Designing a nanobody against a bacterial STAS/SEC14 domain-containing protein

The target, a bacterial STAS/SEC14 domain-containing protein: MTIHKLSFGEITILKPNLAEVIIGSHIEMDLQMVSEYHEFLLTHLDHPFNLLINKIHQYSYTFEAQQHLGTLPQINSMAVVAYNSVTENSTNSLIAIPRAMPWNIQLFKERKTALDWLESIAL

The starting nanobody, numbered sequentially along its chain: QVQLVESGGGLVQAGDSLRLSCAASGLTSNRYAMGWFRQAPGREREFVASIFVSNGYTYGTDSVKGRFAISRDNAKNTMYLQMNSLKPEDTAVYYCAARTISSPPLDYQYWGQGTQVTVSS

In silico complex, binder last:
Amino acid sequence: MTIHKLSFGEITILKPNLAEVIIGSHIEMDLQMVSEYHEFLLTHLDHPFNLLINKIHQYSYTFEAQQHLGTLPQINSMAVVAYNSVTENSTNSLIAIPRAMPWNIQLFKERKTALDWLESIAL
Amino acid sequence: QVQLVESGGGLVQAGDSLRLSCAASGLTSNRYAMGWFRQAPGREREFVASIFVSNGYTYGTDSVKGRFAISRDNAKNTMYLQMNSLKPEDTAVYYCAARTISSPPLDYQYWGQGTQVTVSS
């Protein structure tokens, strides 16, 4: 288990094909940060891989970043942990953006249940 | 139009160091990532390391972790690859590359001509 600090937060490699992502408080993710994020994932994980998006902190995306986020075909599934209704609603808005390839993504209120779901998925 | 020119390659002994340089022109904004790739004879080109122009953050492949360091001098528009503790398996042509941050990651659009690095045992 290795923790990596990036400009926007932390990524923890939990398994060769599973990472936990924590975006920092009050970060506005822009296209530069999304680009850094995606390149990090491709170079540090086996493909395909799953993501645990742990929304401990409040953060936002620029419009440009929203359009590019999560567009990697190497992402198999994403579990999002949302601890309140504001975060859940903002995540649902992000999910609703039309995309060429739909995400296999699910929201959870607890980290443990999110991990259990991801571990139940065959890669 | 982005142009990249590598220099600094050569023949060295195992355990030696080399510093590669990549002079860049035509970067019209800071919305680029720059990187180093290498290709050994009979093998596919592989990613080595990258640096983001706007904020200087870097990433590198595990095979060179702790031995190679990427950096950039903004004033000179020059990227560097410091290669330490070189091994014969590091023998390759090293390419400087650049991409816009909106492009797919690791899908670099601009390439230099390459510089040969040969590490003898």
């Amino acid at each position: 288990m290795t923790i990596h600090k990036l400009s926007f937060g932390e990524i923890t490699i939990l398994k060769p094909n599973l990472a936990e992502v924590i975006i920092g408080s009050h970060i506005e993710m822009d296209l530069q940060m999304v680009s850094e994020y995606h390149e990090f994932l491709l170079t540090h994980l086996d493909h395909p891989f799953n993501l645990l998006i742990n929304k401990i902190h409040q953060y936002s995306y620029t419009f440009e970043a929203q359009q590019h986020l999560g567009t990697l075909p190497q992402i198999n599934s994403m579990a999002v942990v949302a601890y309140n209704s504001v975060t859940e609603n903002s995540t649902n808005s992000l999910i609703a953006i039309p995309r060429a390839m739909p995400w296999n993504i699910q929201l959870f209120k607890e980290r443990k249940t999110a991990l259990d779901w991801l571990e139940s998925i065959a890669l | 139009q982005v142009q990249l020119v590598e220099s600094g390659g050569g023949l060295v002994q195992a355990g030696d160091s080399l510093r590669l340089s990549c002079a860049a022109s035509g970067l019209t904004s800071n919305r680029y990532a720059m990187g180093w790739f290498r290709q050994a004879p009979g093998r596919e080109r592989e990613f080595v390391a990258s640096i983001f122009v706007s904020n200087g953050y870097t990433y590198g492949t595990d095979s060179v972790k702790g031995r190679f360091a990427i950096s950039r001098d903004n004033a000179k528009n020059t990227m560097y690859l410091q290669m330490n503790s070189l091994k014969p398996e590091d023998t390759a042509v090293y390419y400087c590359a650049a991409r816009t941050i909106s492009s797919p990651p690791l899908d670099y659009q601009y390439w230099g001509q390459g510089t040969q690095v040969t590490v003898s045992s």

Every structure and effect on binding described here is a computed prediction, plausible but not measured.

The starting nanobody has no reliable modelled placement on the target, so its Tyr57, in CDR2, has no contacts to assign. Does alanine in place of Tyr57 reduce affinity?

Prediction: No, affinity seems to increase greatly, and this mutant becomes the running best. The nanobody now settles into a defined position, with Ala57 just grazing the target's Glu36. The bulky tyrosine may have obstructed this approach.

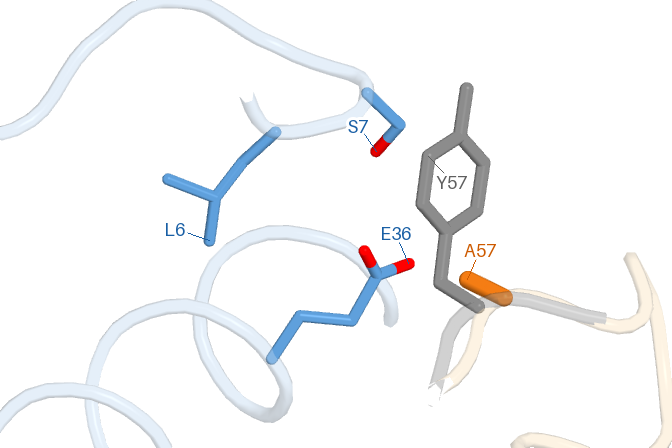
Alanine (orange) in place of the binder's Tyr57 (gray), with target residues Leu6, Ser7 and Glu36 in blue. Only one of the repeated predictions is pictured each time, with dashes for its possible hydrogen bonds; the text counts only contacts that most of the models share.

The binder's Asn30, in CDR1, makes no lasting contact with the target. Does a mutant with aspartate in place of Asn30 outperform the running best at binding?

Prediction: No, they perform alike, and the swap is not kept. Aspartate finds no stable partner either, which probably explains why the added charge matters little.

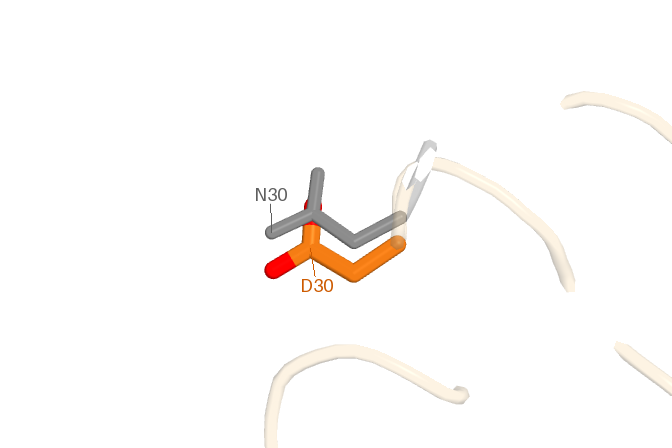
Aspartate in place of the binder's Asn30, with no target residue near enough to draw.

In CDR3, Ile101 rests against the target's Leu31, Gln32 and Ser35, and its backbone hydrogen-bonds to Ser35. Is binding lost with threonine in place of Ile101?

Prediction: Yes, modelled binding declines sharply, so isoleucine stays. Threonine only brushes those residues, the backbone bond goes, and the binder's Arg31 loses its salt bridge to the target's Glu64. A smaller, more polar side chain probably covers this stretch of helix poorly.

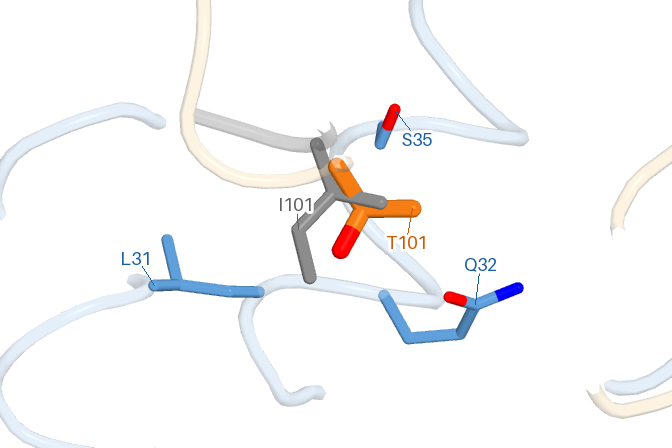
Threonine in place of Ile101, beside target residues Leu31, Gln32 and Ser35.

Tyr59, in CDR2, lies against the target's Leu6, Glu36 and Phe40 and hydrogen-bonds to Glu36. Does lysine in place of Tyr59 reduce affinity?

Prediction: Yes, affinity seems to fall steeply, and the swap is dropped. The mutant cannot be placed reliably on the target. Despite the nearby glutamates, a charged side chain may be a poor neighbour for the hydrophobic surface around Phe40.

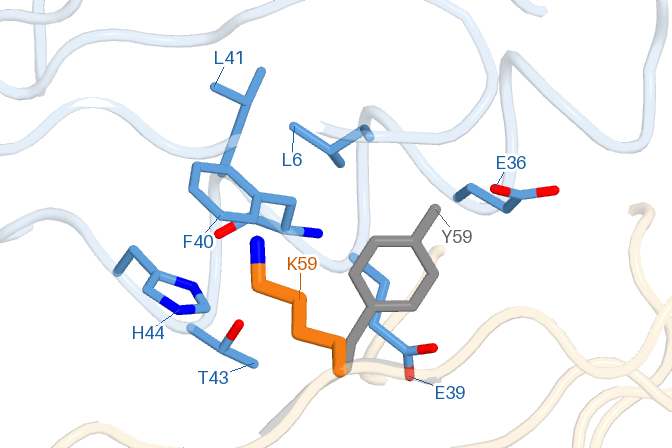
Lysine in place of Tyr59, laid onto the earlier design's pose, with target residues including Leu6, Glu36, Glu39 and Phe40.

Ser54, also in CDR2, hydrogen-bonds to the target's Gln32. Does a mutant with arginine in place of Ser54 outperform the running best?

Prediction: Yes, it is expected to bind better, and Arg54 joins Ala57 in the running best. Arginine keeps a hydrogen bond to Gln32, lies against that residue and forms a salt bridge with Asp30 in a target loop, although the binder's Tyr59 slips off the target's Phe40. Length and positive charge likely account for the gain.

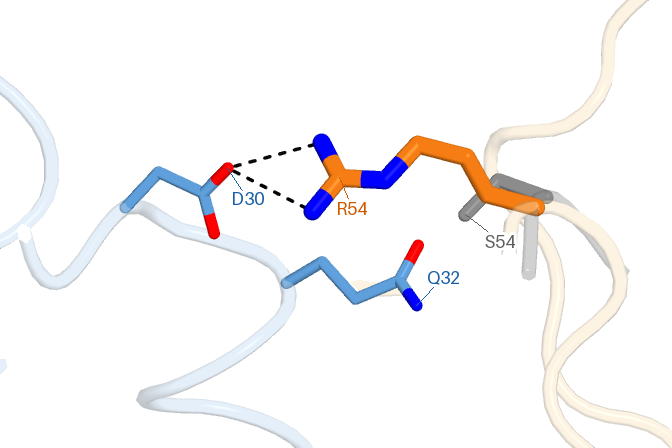
Arginine in place of Ser54, with the target's Asp30 and Gln32.

The ring of Phe52, in CDR2, sits on the target helix across Gln32, Ser35 and Glu36. Is binding lost with asparagine in place of Phe52?

Prediction: Yes, computed binding declines severely, and phenylalanine is retained. No dependable complex emerges. A small polar amide presumably cannot replace the broad surface that the ring lays on the helix.

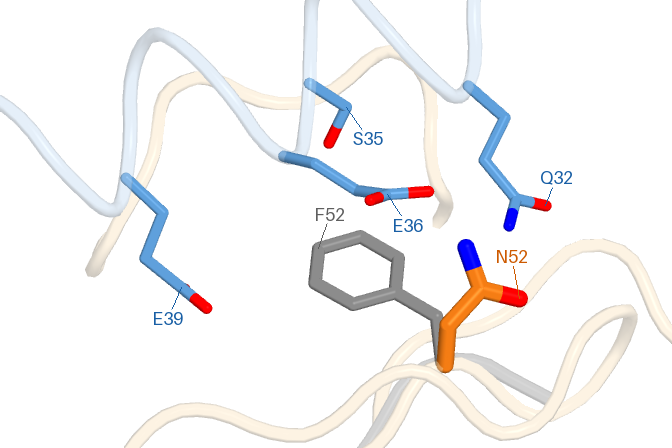
Asparagine in place of Phe52, overlaid on the earlier design's pose, with the target's Gln32, Ser35, Glu36 and Glu39.

Ser50, in CDR2, donates a hydrogen bond to the target's Glu39. Does glycine in place of Ser50 reduce affinity?

Prediction: Yes, affinity seems to decrease greatly, so serine stays. Glycine makes no lasting contact. The binder's Tyr59 shifts from the target's Leu6 and Glu36 to Glu39, its Arg99 presses against Glu39, and its Asn55 loses a hydrogen bond to Glu36. The serine hydroxyl may help hold this polar network in register.

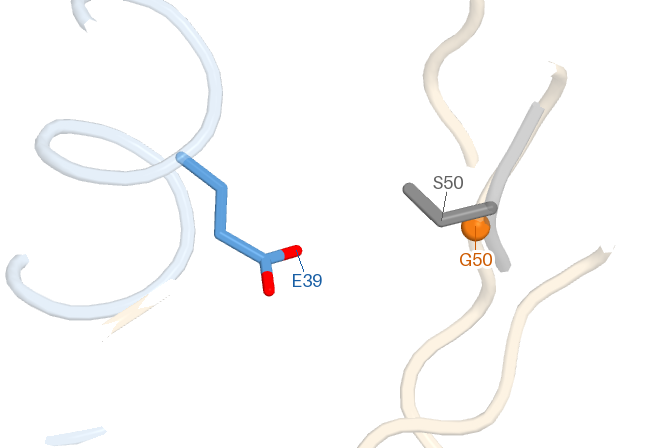
Glycine in place of Ser50, near the target's Glu39.

The binder's Phe52 still covers the target's Gln32, Ser35 and Glu36. Does a mutant with histidine in place of Phe52 outperform the running best?

Prediction: No, it underperforms by a wide margin and is set aside. As with asparagine, no convincing bound arrangement appears. A ring alone seems insufficient, and the position probably needs phenylalanine's larger, nonpolar face.

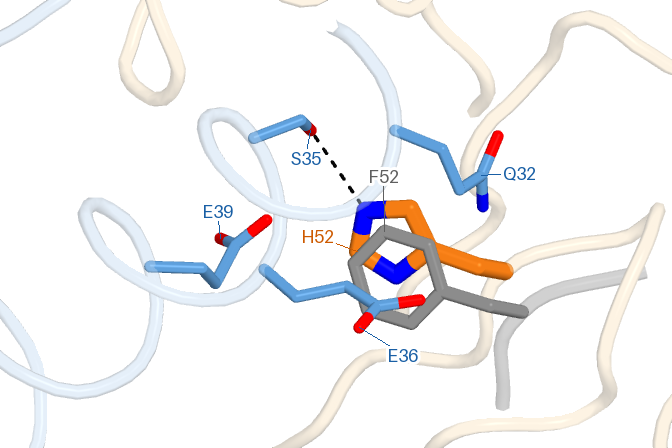
Histidine in place of Phe52, with target residues Gln32, Ser35, Glu36 and Glu39.

The binder's Ser50 has the target's Glu39 as its hydrogen-bond partner. Is binding lost with tyrosine in place of Ser50?

Prediction: Yes, modelled binding declines steeply, and serine again remains. Tyrosine leans on Glu39 without the hydrogen bond, while the binder's Tyr59 trades packing against the target's Glu36 for Phe40. Taken with the glycine result, this suggests a need for a hydroxyl held close to the backbone.

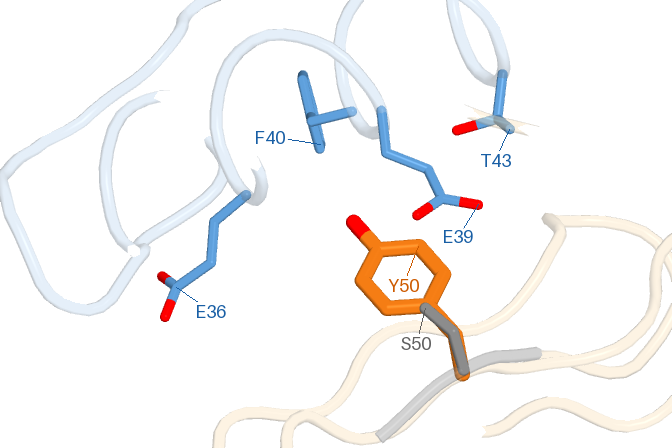
Tyrosine in place of Ser50, among the target's Glu36, Glu39, Phe40 and Thr43.

Tyr108, in CDR3, also hydrogen-bonds to the target's Glu39. Does leucine in place of Tyr108 reduce affinity?

Prediction: No, affinity seems steady, and the running best is unchanged. Leucine has no persistent target contact, and the binder's Pro105 and Leu106 draw away from the target's Leu72 and Glu39, respectively. New packing by the binder's Phe52 against the target's Glu39, and by its Tyr59 against Phe40, may compensate.

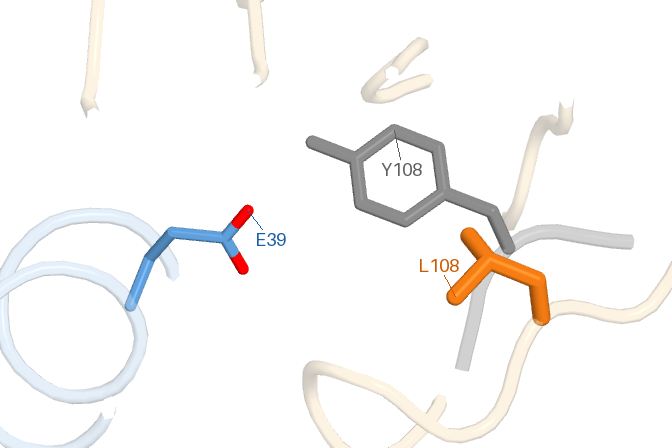
Leucine in place of Tyr108, with the target's Glu39.

In the running best, Ile101 touches the target's Leu31 and Gln32 and makes a backbone hydrogen bond to Ser35. Does a mutant with glutamine in place of Ile101 outperform it?

Prediction: No, it underperforms badly and is discarded. Glutamine keeps the same contacts, so these do not explain the drop. One possibility is the cost of burying a polar amide against Leu31.

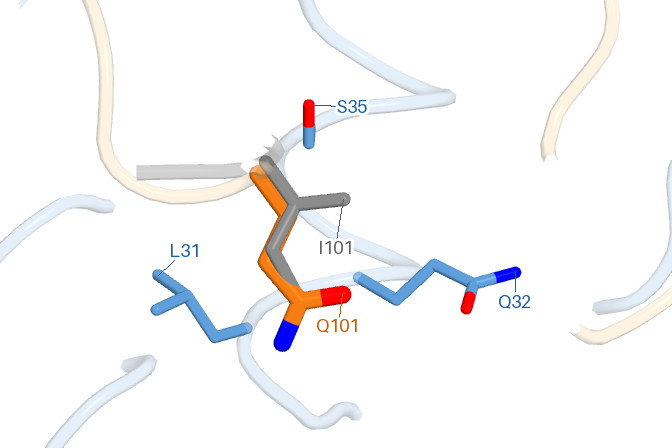
Glutamine in place of Ile101, with the target's Leu31, Gln32 and Ser35.

Is binding lost with leucine in place of the binder's Ile101, which meets the target at Leu31, Gln32 and Ser35?

Prediction: Yes, expected binding declines, though less than with threonine or glutamine, and isoleucine is kept. Leucine lies against the same residues but lacks the backbone bond to Ser35. The binder's Tyr59 and Ser102 gain contact with the target's Phe40 and His68, respectively. Hydrophobicity seems to matter most here, with isoleucine's branching perhaps giving the better fit.

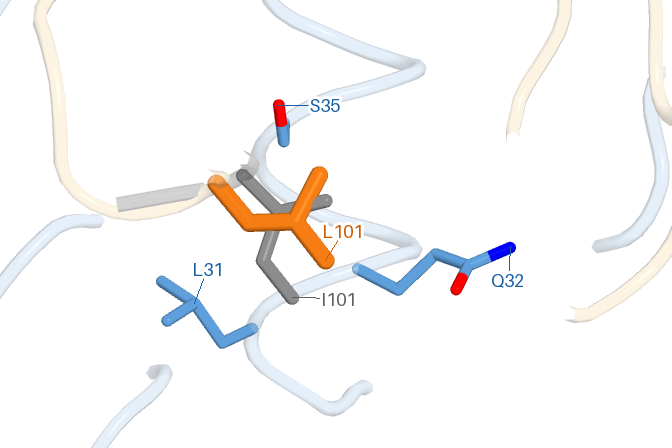
Leucine in place of Ile101, next to target residues Leu31, Gln32 and Ser35.

Pro105, in CDR3, nestles among the target's His38, Glu39, Leu42 and Leu72. Does glutamine in place of Pro105 reduce affinity?

Prediction: No, affinity seems to hold level, and the swap is not carried forward. Glutamine touches the target's Pro73 instead, and the binder's Leu106 leaves the target's Thr43. The binder's Phe52 and Tyr59 gain packing against Glu39, and Tyr59 against the target's Phe40, which may offset those losses.

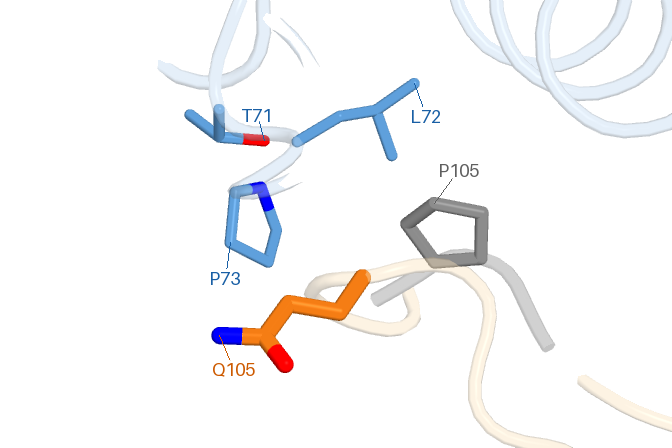
Glutamine in place of Pro105, with the old binder laid onto the new pose beside the target's Thr71, Leu72 and Pro73.

The binder's Tyr59 currently rests on the target's Leu6 and Glu36, with a hydrogen bond to the latter. Does a mutant with isoleucine in place of Tyr59 outperform the running best?

Prediction: Yes, it outperforms, and Ile59 is carried forward with Arg54 and Ala57. Isoleucine fits against the target helix at Glu36, Glu39, Phe40 and Thr43, and the binder's Leu106 gains a backbone hydrogen bond to Glu39. Compact nonpolar packing appears to be worth more than tyrosine's hydrogen bond, consistent with lysine's poor showing.

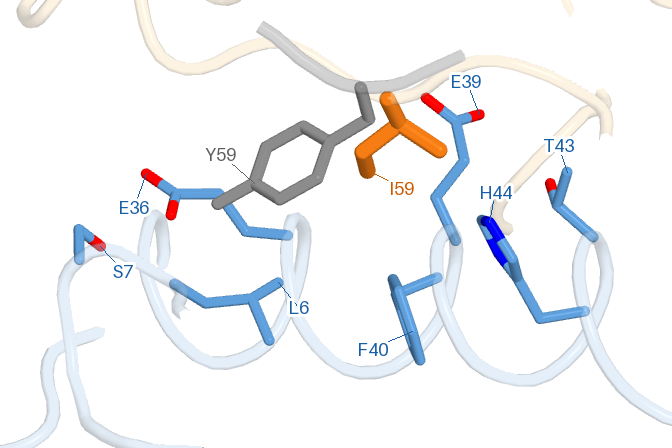
Isoleucine in place of Tyr59, with target residues including Leu6, Glu36, Glu39, Phe40 and Thr43.

Arg99, in CDR3, forms a salt bridge with the target's Glu39 and a hydrogen bond with its Ser35. Is binding lost with leucine in place of Arg99?

Prediction: Yes, computed binding falls a long way, so arginine stays. The nanobody no longer takes up a trustworthy position. Leucine can make neither polar interaction, and probably leaves Glu39 without a countercharge in the interface.

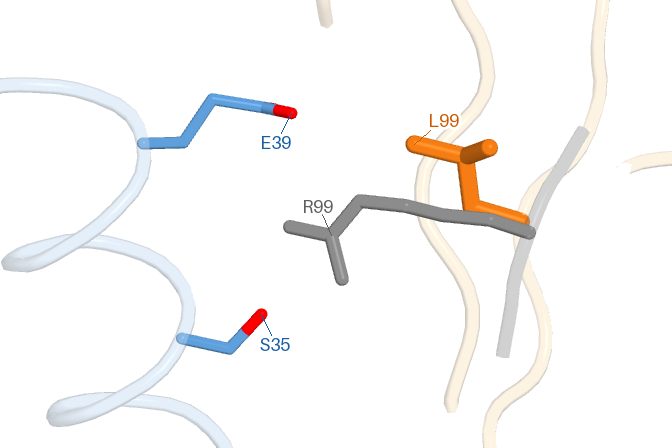
Leucine in place of Arg99, laid onto the earlier design's pose, with the target's Ser35 and Glu39.

The binder's Ala57 makes only glancing contact with the target's Glu36. Does serine in place of Ala57 reduce affinity?

Prediction: No, affinity seems about the same, and alanine remains. Serine skims the target's Ser7 and Glu36. Since both residues serve where tyrosine did not, small size likely matters more than any particular contact.

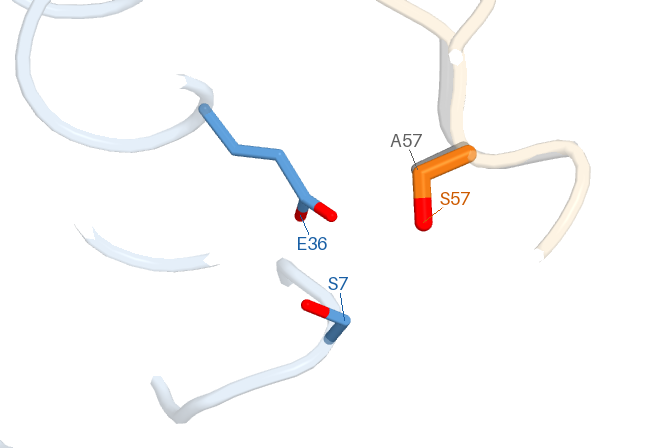
Serine in place of Ala57, near the target's Ser7 and Glu36.

The binder's Arg54 pairs with the target's Asp30 and lies against Gln32, to which it hydrogen-bonds. Does a mutant with tyrosine in place of Arg54 outperform the running best?

Prediction: No, it underperforms, and arginine is retained. Tyrosine still touches Gln32 and hydrogen-bonds to the target's Glu36, but the salt bridge is gone. Nearby contacts also shuffle: for example, the binder's Phe52 and Asn55 let go of Gln32 while its Asn30 bonds to it. Losing the charge pair is the likeliest cause.

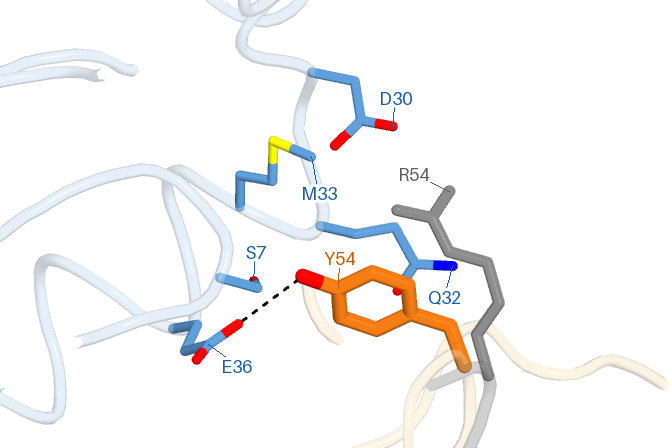
Tyrosine in place of Arg54, with target residues including Asp30, Gln32 and Glu36.

The best design overall has arginine in place of Ser54, alanine in place of Tyr57 and isoleucine in place of Tyr59, all in CDR2, and is predicted to bind far better than the starting nanobody.

Its sequence: QVQLVESGGGLVQAGDSLRLSCAASGLTSNRYAMGWFRQAPGREREFVASIFVRNGATIGTDSVKGRFAISRDNAKNTMYLQMNSLKPEDTAVYYCAARTISSPPLDYQYWGQGTQVTVSS

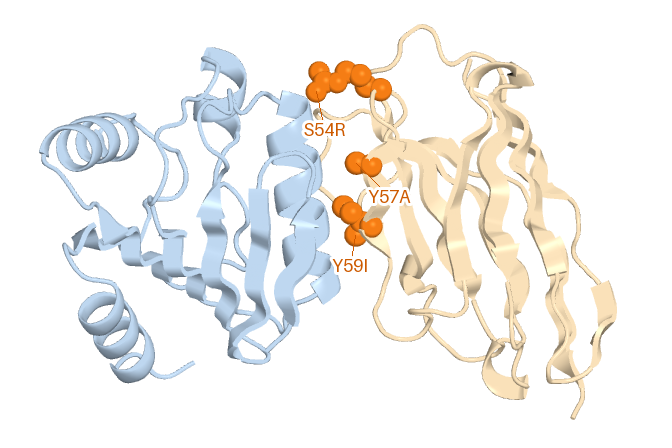
The whole final complex, with the target pale blue, the binder pale orange and the side chains that differ from the start as orange spheres.

What does this target want from a binder? The predictions favor one that covers the helical face from the target's Leu31 to His44 and supplies partners for the acidic residues on and around it. On the binder, that means arginine at 99 for the target's Glu39, arginine at 54 for Asp30, and serine's short hydroxyl at 50, again for Glu39. Among these polar contacts, the predictions favor closely fitting nonpolar side chains: phenylalanine at 52, isoleucine at 59 and isoleucine at 101. Position 57 does best small, as alanine or serine.

The swaps to avoid, by the same predictions, are polar replacements at binder positions 52 and 101, lysine at 59, a bulky ring at 50 or 57, glycine at 50, and loss of the arginine at 54 or 99. Even leucine at 101 carries a cost. Positions 30, 105 and 108 each tolerate the one swap tried there, with no predicted gain.